# Shaping an antibody Fv against a Salinivibrio maltose acetyltransferase domain

The starting design was an antibody Fv that sat against a largely helical face of its target, a maltose acetyltransferase domain-containing protein from Salinivibrio. All structures and outcomes described here were computed with a structural model, so they are plausible but untested by experiment.

Target sequence: MTEFEKMQRGLPYCPADQELTLFRYAARRLCQQFNRLDPEDASSLNIVTTKLFAHIGDNVEIDAPFFCHYGMNIGIGSNVSVGPNCTILDGAHVSVGDNVSIGPTLGSIPRAIAYYR

Starting design: VH: EVQLVESGGGLVQPGGSLRLSCAASGFTFSDLLMHWVRQAPGKGLEWVASISTEYSYTSYADSVKGRFTISADTSKNTAYLQMNSLRAEDTAVYYCARLSDDTIDILWAIYLDYWGQGTLVTVSS VL: DIQMTQSPSSLSASVGDRVTITCRASQSVYDKSLAWYQQKPGKAPKLLIYSTSTLQSGVPSRFSGSRSGTDFTLTISSLQPEDFATYYCQQNYRLLTLTFGQGTKVELK

Folding the sequences together gives this model.
């Protein structure tokens, strides 16, 4: 059983594995591209987020900067708003449901801090 | 427009060698990510090998490991398949193929929307 | 490794028939990792569907894809003369490792 297969099944796994490391590099590069894109370039932003996540629904707005470990372990529903500085350490499956707002705008710490390990 | 052109196919004796080329045009590379898929006469599609130059990673089907080597020359936008110790069962049309999106290569969830025309390799006495 | 078992290996159908082709994965894979191709004799394969159910640009809406557990299905709602071809599923969910199903030949009855 590969370390990737262990991760997908929720078993203990070695993050230093070459396959997992290359998946994290690819996700990091997609995040870097997302964070450098013009915020008005909706089509390029959508291409990047569609490549990054396992699933992404309709009407999803994610404010840069955004970071995650794999992306492939993240599913995002529809009508979702993600404020800036969100980090999702998706060493296991993470699901964001429909009609979710992350990162309140006034006086609140973004939910992304709560996902840091 | 992305175009892929295979070349280098032909007739070769068992135990011989052949080098296939896949010339790519019509896109701007940050990485040359390329796949070889073959089809024996009257048979199905069989993935052979893949390369990512950005990640310095190659992968091979078990049926060709140790005999075939995939490589790339990014300055020529060309991928290669060096086929050694050829066997009769390697007789096939060899296609190169890739995902059309050239802004960032992904390493999973790959689907192949660009295919070359194929080049025939016949391994026979 | 993940094995893709495609069924049936061939079928005969008439124009207007509903055609269903199934691809079973030996392990659970993501929807995003599954694609379908059409191939006509003497031609390279053509992508029909990616991410289980998303139609490639220019593909008619009579083609659809779906999933139930580890079973992935390609459906042609009303078969047309140009749809007589061989169909393949393909997955890639592991690092740069692709696997095709064995193919399903759709023939005119």
């Amino acid at each position: 059983m590969t370390e990737f297969e262990k991760m997908q099944r929720g078993l203990p796994y070695c993050p230093a594995d070459q396959e997992l490391t290359l998946f994290r590099y690819a996700a990091r590069r997609l995040c870097q591209q997302f964070n450098r894109l013009d915020p008005e370039d909706a089509s390029s932003l959508n291409i990047v987020t569609t490549k990054l996540f396992a699933h992404i629904g309709d009407n999803v707005e994610i404010d840069a900067p955004f970071f995650c470990h794999y992306g492939m372990n993240i599913g995002i529903g529809s009508n979702v708003s993600v404020g800036p500085n969100c980090t999702i350490l998706d060493g296991a499956h993470v699901s964001v449901g429909d009609n979710v707002s992350i990162g309140p705008t006034l006086g609140s710490i973004p939910r992304a801090i709560a996902y840091y390990r | 427009e992305v175009q892929l052109v295979e070349s280098g196919g032909g007739l070769v004796q068992p135990g011989g060698s052949l080098r296939l080329s896949c010339a790519a045009s019509g896109f701007t590379f940050s990485d040359l990510l390329m796949h070889w898929v073959r089809q024996a006469p009257g048979k199905g599609l069989e993935w052979v090998a893949s390369i990512s130059t950005e990640y310095s990673y190659t992968s091979y089907a078990d049926s060709v490991k140790g005999r075939f080597t995939i490589s790339a020359d990014t300055s020529k936008n060309t991928a290669y398949l060096q086929m050694n110790s050829l066997r009769a069962e390697d007789t096939a049309v060899y296609y190169c193929a890739r995902l059309s999106d050239d802004t960032i290569d992904i390493l999973w969830a790959i689907y192949l929307d660009y295919w070359g025309q194929g080049t025939l390799v016949t391994v026979s006495s | 490794d993940i094995q893709m078992t495609q069924s049936p290996s061939s079928l005969s159908a008439s124009v207007g028939d509903r055609v269903t082709i199934t691809c079973r994965a030996s392990q659970s894979v993501y929807d995003k990792s599954l694609a379908w191709y059409q191939q006509k004799p003497g031609k390279a394969p053509k992508l029909l569907i990616y991410s289980t159910s998303t139609l490639q640009s220019g593909v008619p809406s009579r083609f659809s894809g779906s999933r139930s557990g580890t079973d992935f299905t390609l459906t042609i709602s009303s078969l047309q003369p140009e749809d007589f071809a061989t169909y393949y599923c393909q997955q890639n969910y592991r690092l740069l490792t692709l696997t095709f199903g064995q193919g399903t030949k759709v023939e005119l009855k």

Residues are numbered sequentially along each chain, not by an antibody scheme. The second binding loop of VH lay along the target helix bearing Leu22, Ala26 and Arg29, while the third stretched from target Phe23 to Lys51. VL met target Phe4, Gln8 and Glu19 and the backbone around target Phe53. Each variant was built on and compared with the best design so far, called the template.

## Variant 1

The replacements were VH tyrosine 55 to phenylalanine, VL tyrosine 93 to phenylalanine and VL leucine 95 to proline. VH Tyr55 had lain along the helix, hydrogen-bonded to target Arg29, and VL Tyr93 had touched target Phe4. VL Leu95 had rested on target Glu19, Leu22 and Phe23, with a backbone hydrogen bond to Glu19.

Against the template, predicted binding was far worse, and the variant was dropped. It could not be placed reliably on the target. Proline has no backbone amide hydrogen to donate, which made it the likeliest cause.

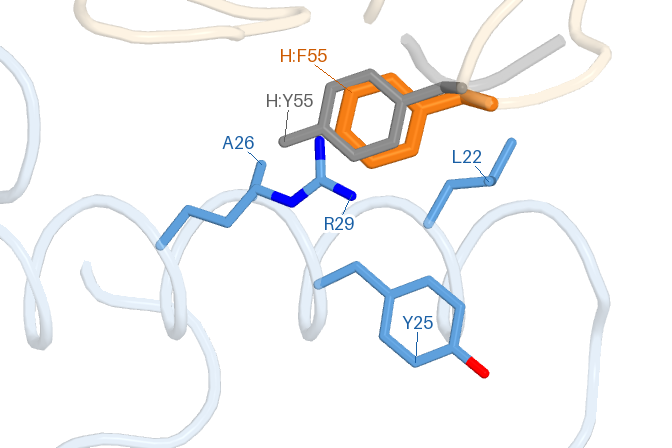
VH tyrosine 55 (gray) to phenylalanine (orange), with target Leu22, Tyr25, Ala26 and Arg29 (blue). Here and below, any dashes link polar atoms that lie close in one sampled model; the text follows the consensus of the predictions, so the two can differ.

## Variant 2

This variant changed VH glutamate 54 to glutamine, VH leucine 107 to methionine and VL lysine 32 to threonine. The glutamate had formed a salt bridge with target Arg29, and the leucine had covered target Leu22, Phe23 and Ala26. The lysine had hydrogen-bonded to the backbone of target Thr50 and Phe53.

The binder was now predicted to bind far less readily, so the template stayed. No dependable pose emerged. Glutamine lacks the charge for a salt bridge, and threonine was probably too short to reach the target backbone.

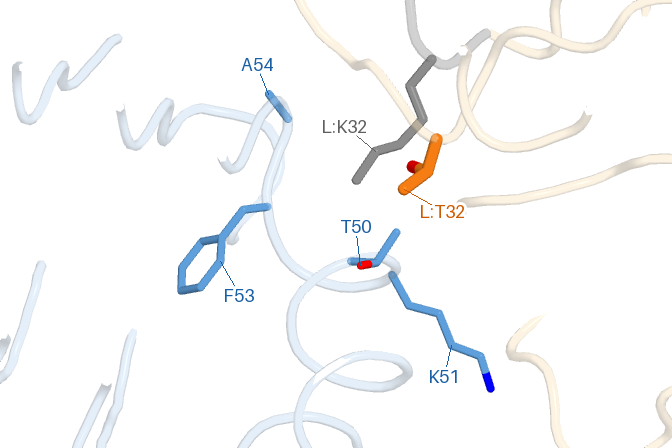
VL lysine 32 to threonine, beside target Thr50, Lys51, Phe53 and Ala54.

## Variant 3

Next came VH isoleucine 106 to threonine, VL tyrosine 30 to aspartate and VL tyrosine 93 to arginine. The isoleucine had leaned on target Lys51, VL Tyr30 had engaged target Gln8, Met72, Asn73 and His93, and VL Tyr93 had met target Phe4.

With these in place, the modelled binder fell far short of the template and was set aside. Its position was uncertain, but trading greasy and aromatic surface for polar groups may have weakened several patches at once.

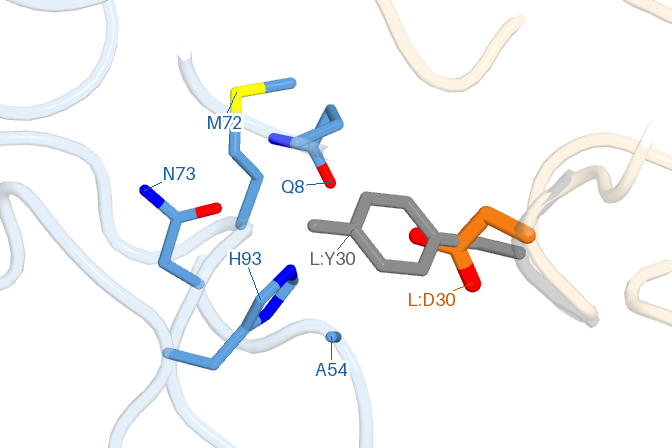
VL tyrosine 30 to aspartate, laid onto the template's pose near target Gln8, Met72, Asn73 and His93.

## Variant 4

Within VH, the replacements were serine 100 to aspartate, threonine 103 to glutamine and isoleucine 104 to glycine. The serine had made no lasting contact, the threonine had hydrogen-bonded to target Lys51, and the isoleucine had touched target Leu30.

Predicted binding was better, and this variant became the template. VH Gln103 reached target Gln33, while VH Asp100 and Gly104 had no regular partner. VL Lys32 gained a hydrogen bond to the backbone of target Lys51, and VH Leu107 left target Phe23. Glycine's flexibility may have let the loop resettle, though no replacement was tested alone.

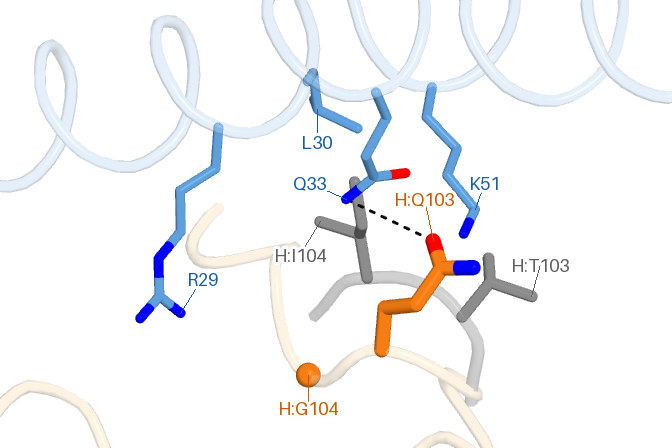
VH threonine 103 to glutamine and isoleucine 104 to glycine, with target Arg29, Leu30, Gln33 and Lys51.

## Variant 5

This variant paired VH leucine 107 to tyrosine with VL leucine 95 to tyrosine. The former had sat on target Leu22 and Ala26, the latter on target Glu19, Leu22 and Phe23.

The binder was expected to engage the target far less readily, and the template was kept. The model found no convincing arrangement. Both leucines bordered the same hydrophobic patch, where larger, hydroxyl-bearing rings may not have fitted.

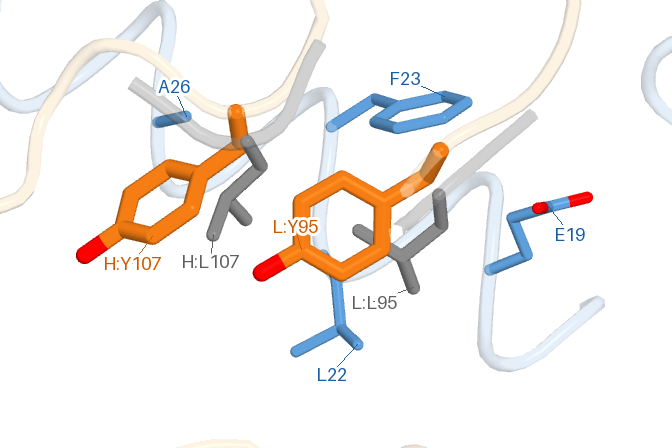
VL leucine 95 and VH leucine 107, each to tyrosine, around target Glu19, Leu22, Phe23 and Ala26.

## Variant 6

The replacements were VH tyrosine 55 to phenylalanine and VH aspartate 101 to glutamine. The tyrosine had covered target Leu22, Ala26 and Arg29, and the aspartate had formed a salt bridge with target Lys51.

With both in place, the binder was predicted to underperform the template, which was retained. VH Phe55 still lay on target Leu22, Tyr25 and Arg29, but VH Gln101 held nothing steadily. Losing the salt bridge without compensation seemed the likelier cost.

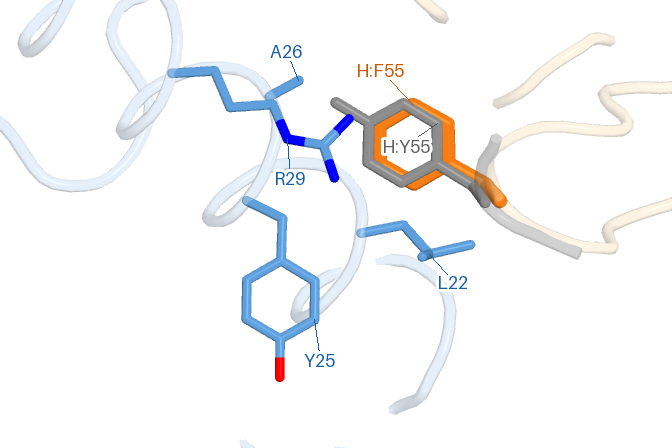
VH tyrosine 55 to phenylalanine, against target Leu22, Tyr25, Ala26 and Arg29.

## Variant 7

Here VH tyrosine 55 to phenylalanine came with VH isoleucine 106 to valine and VL tyrosine 30 to asparagine. The old residues had touched, respectively, the helix around target Ala26, target Lys51, and target Gln8, Ala54, Met72, Asn73 and His93.

Computed binding was about equivalent, so the template stood. VH Phe55 stayed on the helix and VH Val106 on target Lys51, whereas VL Asn30 only grazed target Ala54. The extensive contacts of VL Tyr30 were apparently dispensable, unless the other replacements offset their loss.

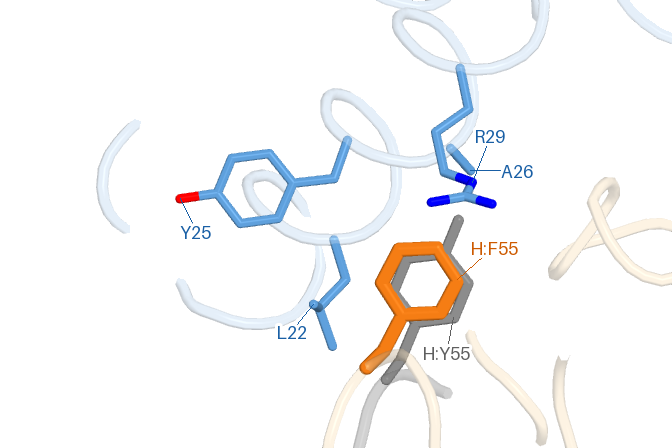
VH tyrosine 55 to phenylalanine, alongside target Leu22, Tyr25, Ala26 and Arg29.

## Variant 8

This variant changed VH isoleucine 106 to glutamine and VL arginine 94 to asparagine. The isoleucine had rested on target Lys51. The arginine had lain against target Thr2 and Phe4 while forming a salt bridge with Glu19.

The binder was now predicted to bind far less readily and was discarded. No trustworthy pose was found. A short, neutral asparagine probably could supply neither arginine's reach nor its charge, although the glutamine may also have contributed.

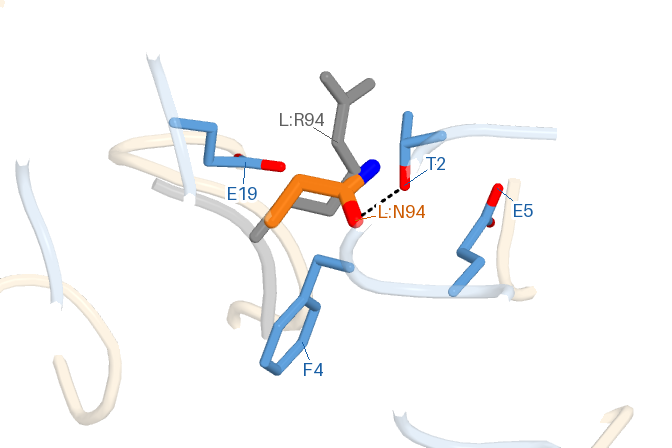
VL arginine 94 to asparagine, with target Thr2, Phe4, Glu5 and Glu19.

## Variant 9

The replacements were VH aspartate 105 to tyrosine, VH isoleucine 106 to valine and VL tyrosine 30 to asparagine. The aspartate had touched target Leu30, hydrogen-bonded to Gln33 and paired with Lys51. The isoleucine had also met target Lys51, and the tyrosine the patch around target Gln8 and Met72.

With these in place, the modelled binder appeared to outbind the template and succeeded it. VH Tyr105 and Val106 only brushed the target, and VL Asn30 settled on target Ala54. VH Asp101 lost its salt bridge to target Lys51 and VL Lys32 its bond to that residue's backbone, but the VH Gly104 backbone now bonded to it. VH Leu107 regained target Phe23, and VL Arg94 closed against target Glu19. Comparison with variant 7 hinted that VH Tyr105 mattered, perhaps by repositioning the loop.

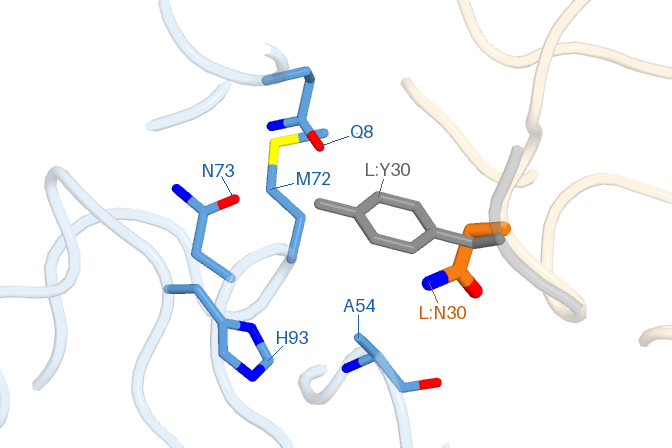
VL tyrosine 30 to asparagine, near target Gln8, Ala54, Met72, Asn73 and His93.

## Variant 10

Next came VH leucine 107 to lysine and VL lysine 32 to glutamine. The leucine had covered target Leu22, Phe23 and Ala26, and the lysine had bonded to the backbone of target Thr50 and Phe53.

Predicted binding was far worse than for the template, which remained. The variant had no well-defined placement. Burying a charge on a hydrophobic patch is costly, and neutral glutamine probably attracted backbone carbonyls less than lysine had.

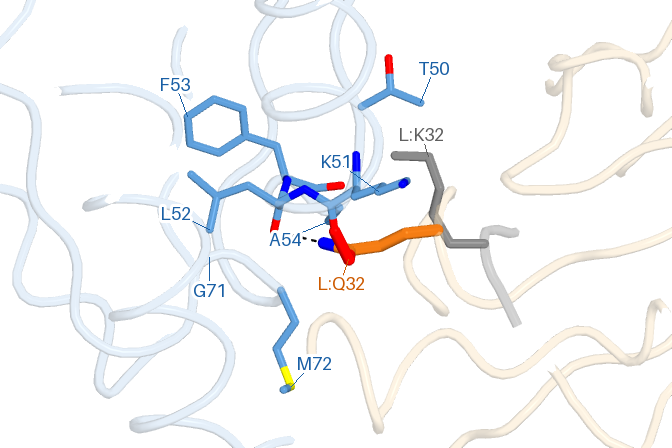
VL lysine 32 to glutamine, beside target Thr50 through Ala54, Gly71 and Met72.

## Variant 11

This variant combined VH leucine 107 to proline with VL asparagine 30 to arginine. The leucine had spanned target Leu22, Phe23 and Ala26, and the asparagine had touched target Ala54.

The binder was expected to bind less readily, and neither replacement was kept. VH Pro107 retained target Phe23 and Ala26 but missed Leu22. VL Arg30 merely skimmed target Phe4, and VL Tyr93 lost a hydrogen bond to target Gln8. Either site could have accounted for the decline.

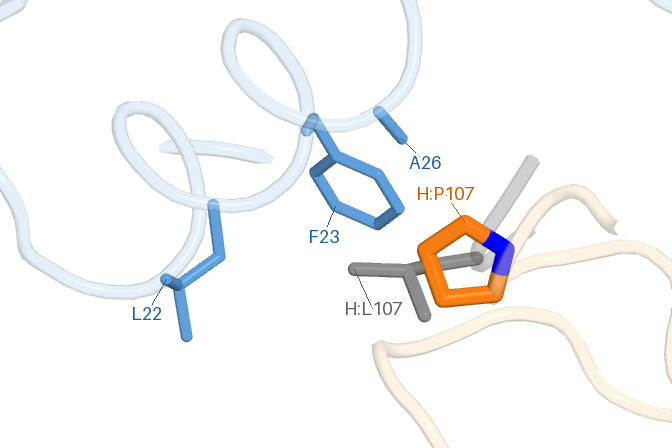
VH leucine 107 to proline, over target Leu22, Phe23 and Ala26.

## Variant 12

The replacements were VH tyrosine 57 to arginine, VH glycine 104 to arginine and VL leucine 95 to serine. The tyrosine had touched target Gln18 and Leu22, the glycine backbone target Lys51, and the leucine target Glu19, Leu22 and Phe23.

With these in place, the binder was predicted to trail the template widely and was dropped. Its contacts could not be established. It probably lost hydrophobic cover over target Leu22 while bringing positive charge near target Arg29 and Lys51.

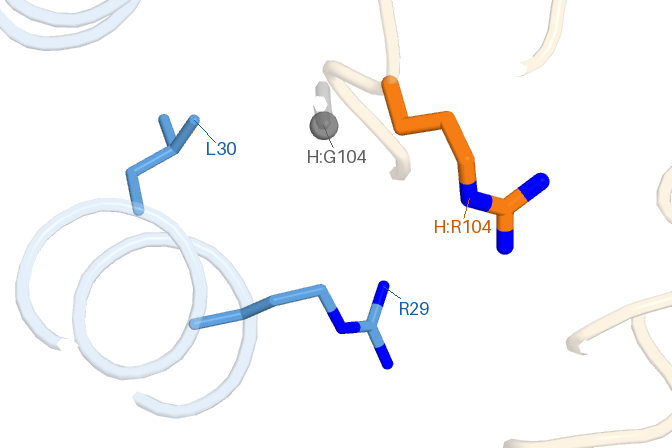
VH glycine 104 to arginine, near target Arg29 and Leu30.

## Variant 13

This variant changed VH glutamate 54 to leucine, VH tyrosine 55 to glutamine and VL asparagine 30 to serine. The glutamate had paired with target Arg29, the tyrosine had covered target Leu22, Tyr25, Ala26 and Arg29, and the asparagine had met target Ala54.

Computed binding was far worse, leaving the template unchanged. VH Leu54 touched target Arg29 without a salt bridge, VH Gln55 kept only target Leu22, and VL Ser30 had no stable partner. Contacts around VL Tyr93 and Arg94 were also disturbed. The helix seemed to need the negative charge, the broad ring, or both.

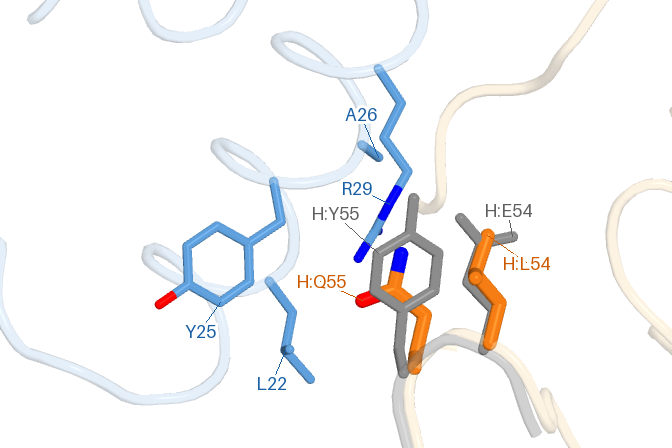
VH tyrosine 55 to glutamine and glutamate 54 to leucine, with target Leu22, Tyr25, Ala26 and Arg29.

## Variant 14

Next came VH tyrosine 57 to glycine, VH tryptophan 108 to methionine and VL lysine 32 to phenylalanine. The tyrosine had touched target Gln18 and Leu22, the tryptophan target Phe23 and Met72, and the lysine the backbone of target Thr50 and Phe53.

The binder was now predicted to bind far less readily, and the template stayed. The model could not settle on a pose. Removing aromatic surface and the lysine's hydrogen bonds plausibly loosened several anchors together.

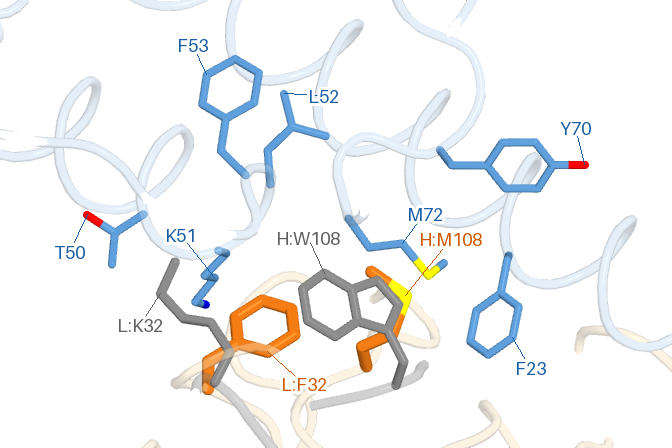
VL lysine 32 to phenylalanine and VH tryptophan 108 to methionine, among target Phe23, Thr50, Phe53 and Met72.

## Variant 15

This variant paired VH tyrosine 55 to phenylalanine with VL asparagine 92 to serine. The tyrosine had lain on target Leu22, Tyr25, Ala26 and Arg29, while the asparagine had made no lasting contact.

With both in place, the binder was predicted to outbind the template and took its place. VH Phe55 kept all those partners except target Leu22, VL Ser92 found none, and VL Asn30 slipped off target Ala54. These contacts did not explain the gain.

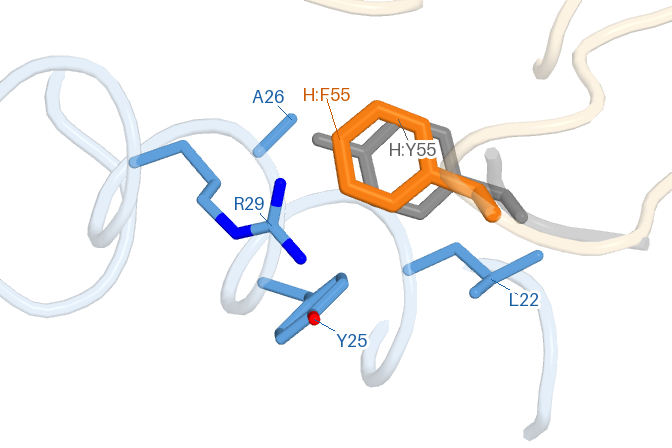
VH tyrosine 55 to phenylalanine, facing target Leu22, Tyr25, Ala26 and Arg29.

## Variant 16

The replacements were VH leucine 99 to aspartate and VL aspartate 31 to glutamate. Neither old residue had touched the target consistently.

Predicted binding was better, and the variant became the template. VL Glu31 hydrogen-bonded to target His55, presumably because its extra methylene extended its reach. VH Asp99 made no regular contact, but an indirect contribution remained possible.

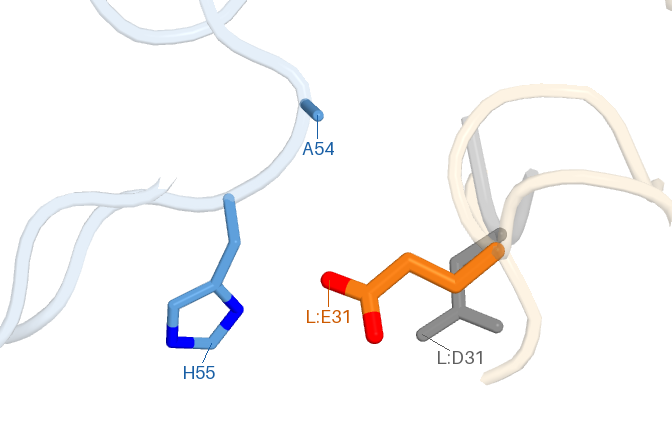
VL aspartate 31 to glutamate, beside target Ala54 and His55.

## Variant 17

Within VH, the replacements were glutamate 54 to serine, tyrosine 57 to aspartate and aspartate 102 to serine. The glutamate had paired with target Arg29, the tyrosine had touched target Leu22, and the aspartate's backbone had bonded to target Lys51.

The binder was expected to bind far less readily and was not kept. Its placement was unresolved, but losing both the salt bridge and a ring likely weakened its hold on the helix.

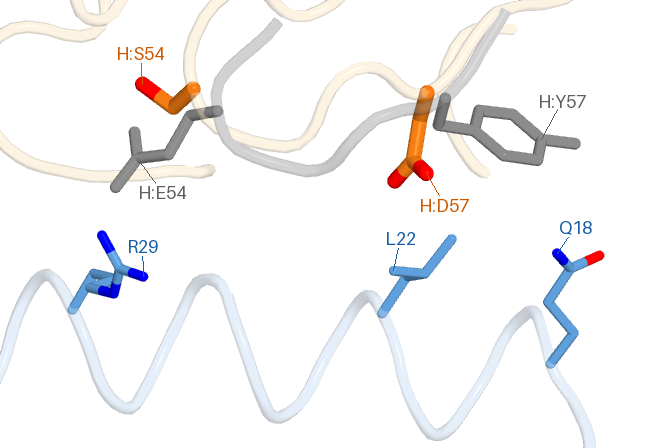
VH tyrosine 57 to aspartate and glutamate 54 to serine, laid onto the template's pose with target Gln18, Leu22 and Arg29.

## The final design and what the target favored

Variant 16 was the best overall, carrying the replacements from variants 4, 9, 15 and 16. Its predicted binding was far better than that of the starting design, and its interface was modelled with confidence.

Final design: VH: EVQLVESGGGLVQPGGSLRLSCAASGFTFSDLLMHWVRQAPGKGLEWVASISTEFSYTSYADSVKGRFTISADTSKNTAYLQMNSLRAEDTAVYYCARDDDDQGYVLWAIYLDYWGQGTLVTVSS VL: DIQMTQSPSSLSASVGDRVTITCRASQSVNEKSLAWYQQKPGKAPKLLIYSTSTLQSGVPSRFSGSRSGTDFTLTISSLQPEDFATYYCQQSYRLLTLTFGQGTKVELK

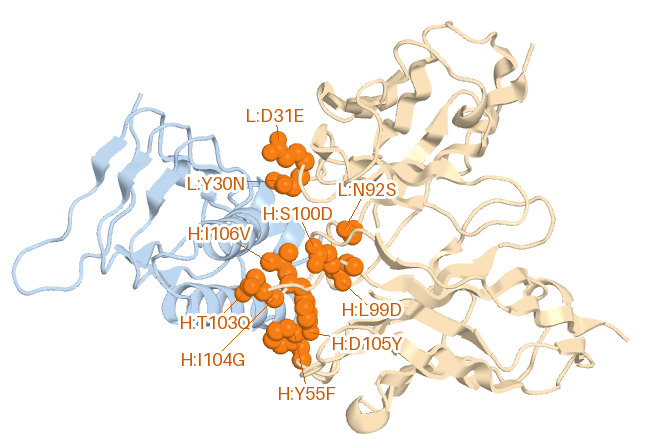
The final complex, with the target pale blue, the binder pale orange and side chains that differ from the start as orange spheres.

The predictions favored hydrophobic cover over target Leu22, Phe23 and Ala26, supplied by leucines at VH 107 and VL 95 and aromatic rings at VH 55, 57 and 108. The ring at VH 55 needed no hydroxyl. Around this core they favored long, charged side chains: VH Glu54 for target Arg29, VL Arg94 for target Glu19, VL Lys32 for the backbone of target Thr50 and Phe53, and probably VL Glu31 for target His55. VL Tyr93 added a ring against target Phe4 and Met72.

There was more freedom at VL 30 and VH 103 to 106. In the final model, the backbone of VH Asp100, Asp102 and Gly104 held target Lys51, while VH Gln103 hydrogen-bonded to target Gln33 and Ser44.

The predictions disfavored variants that put charge, proline or extra bulk at the core leucines, stripped the central rings, or neutralized the charged anchors. Because replacements always came in groups, these preferences were better supported as a pattern than at any single position.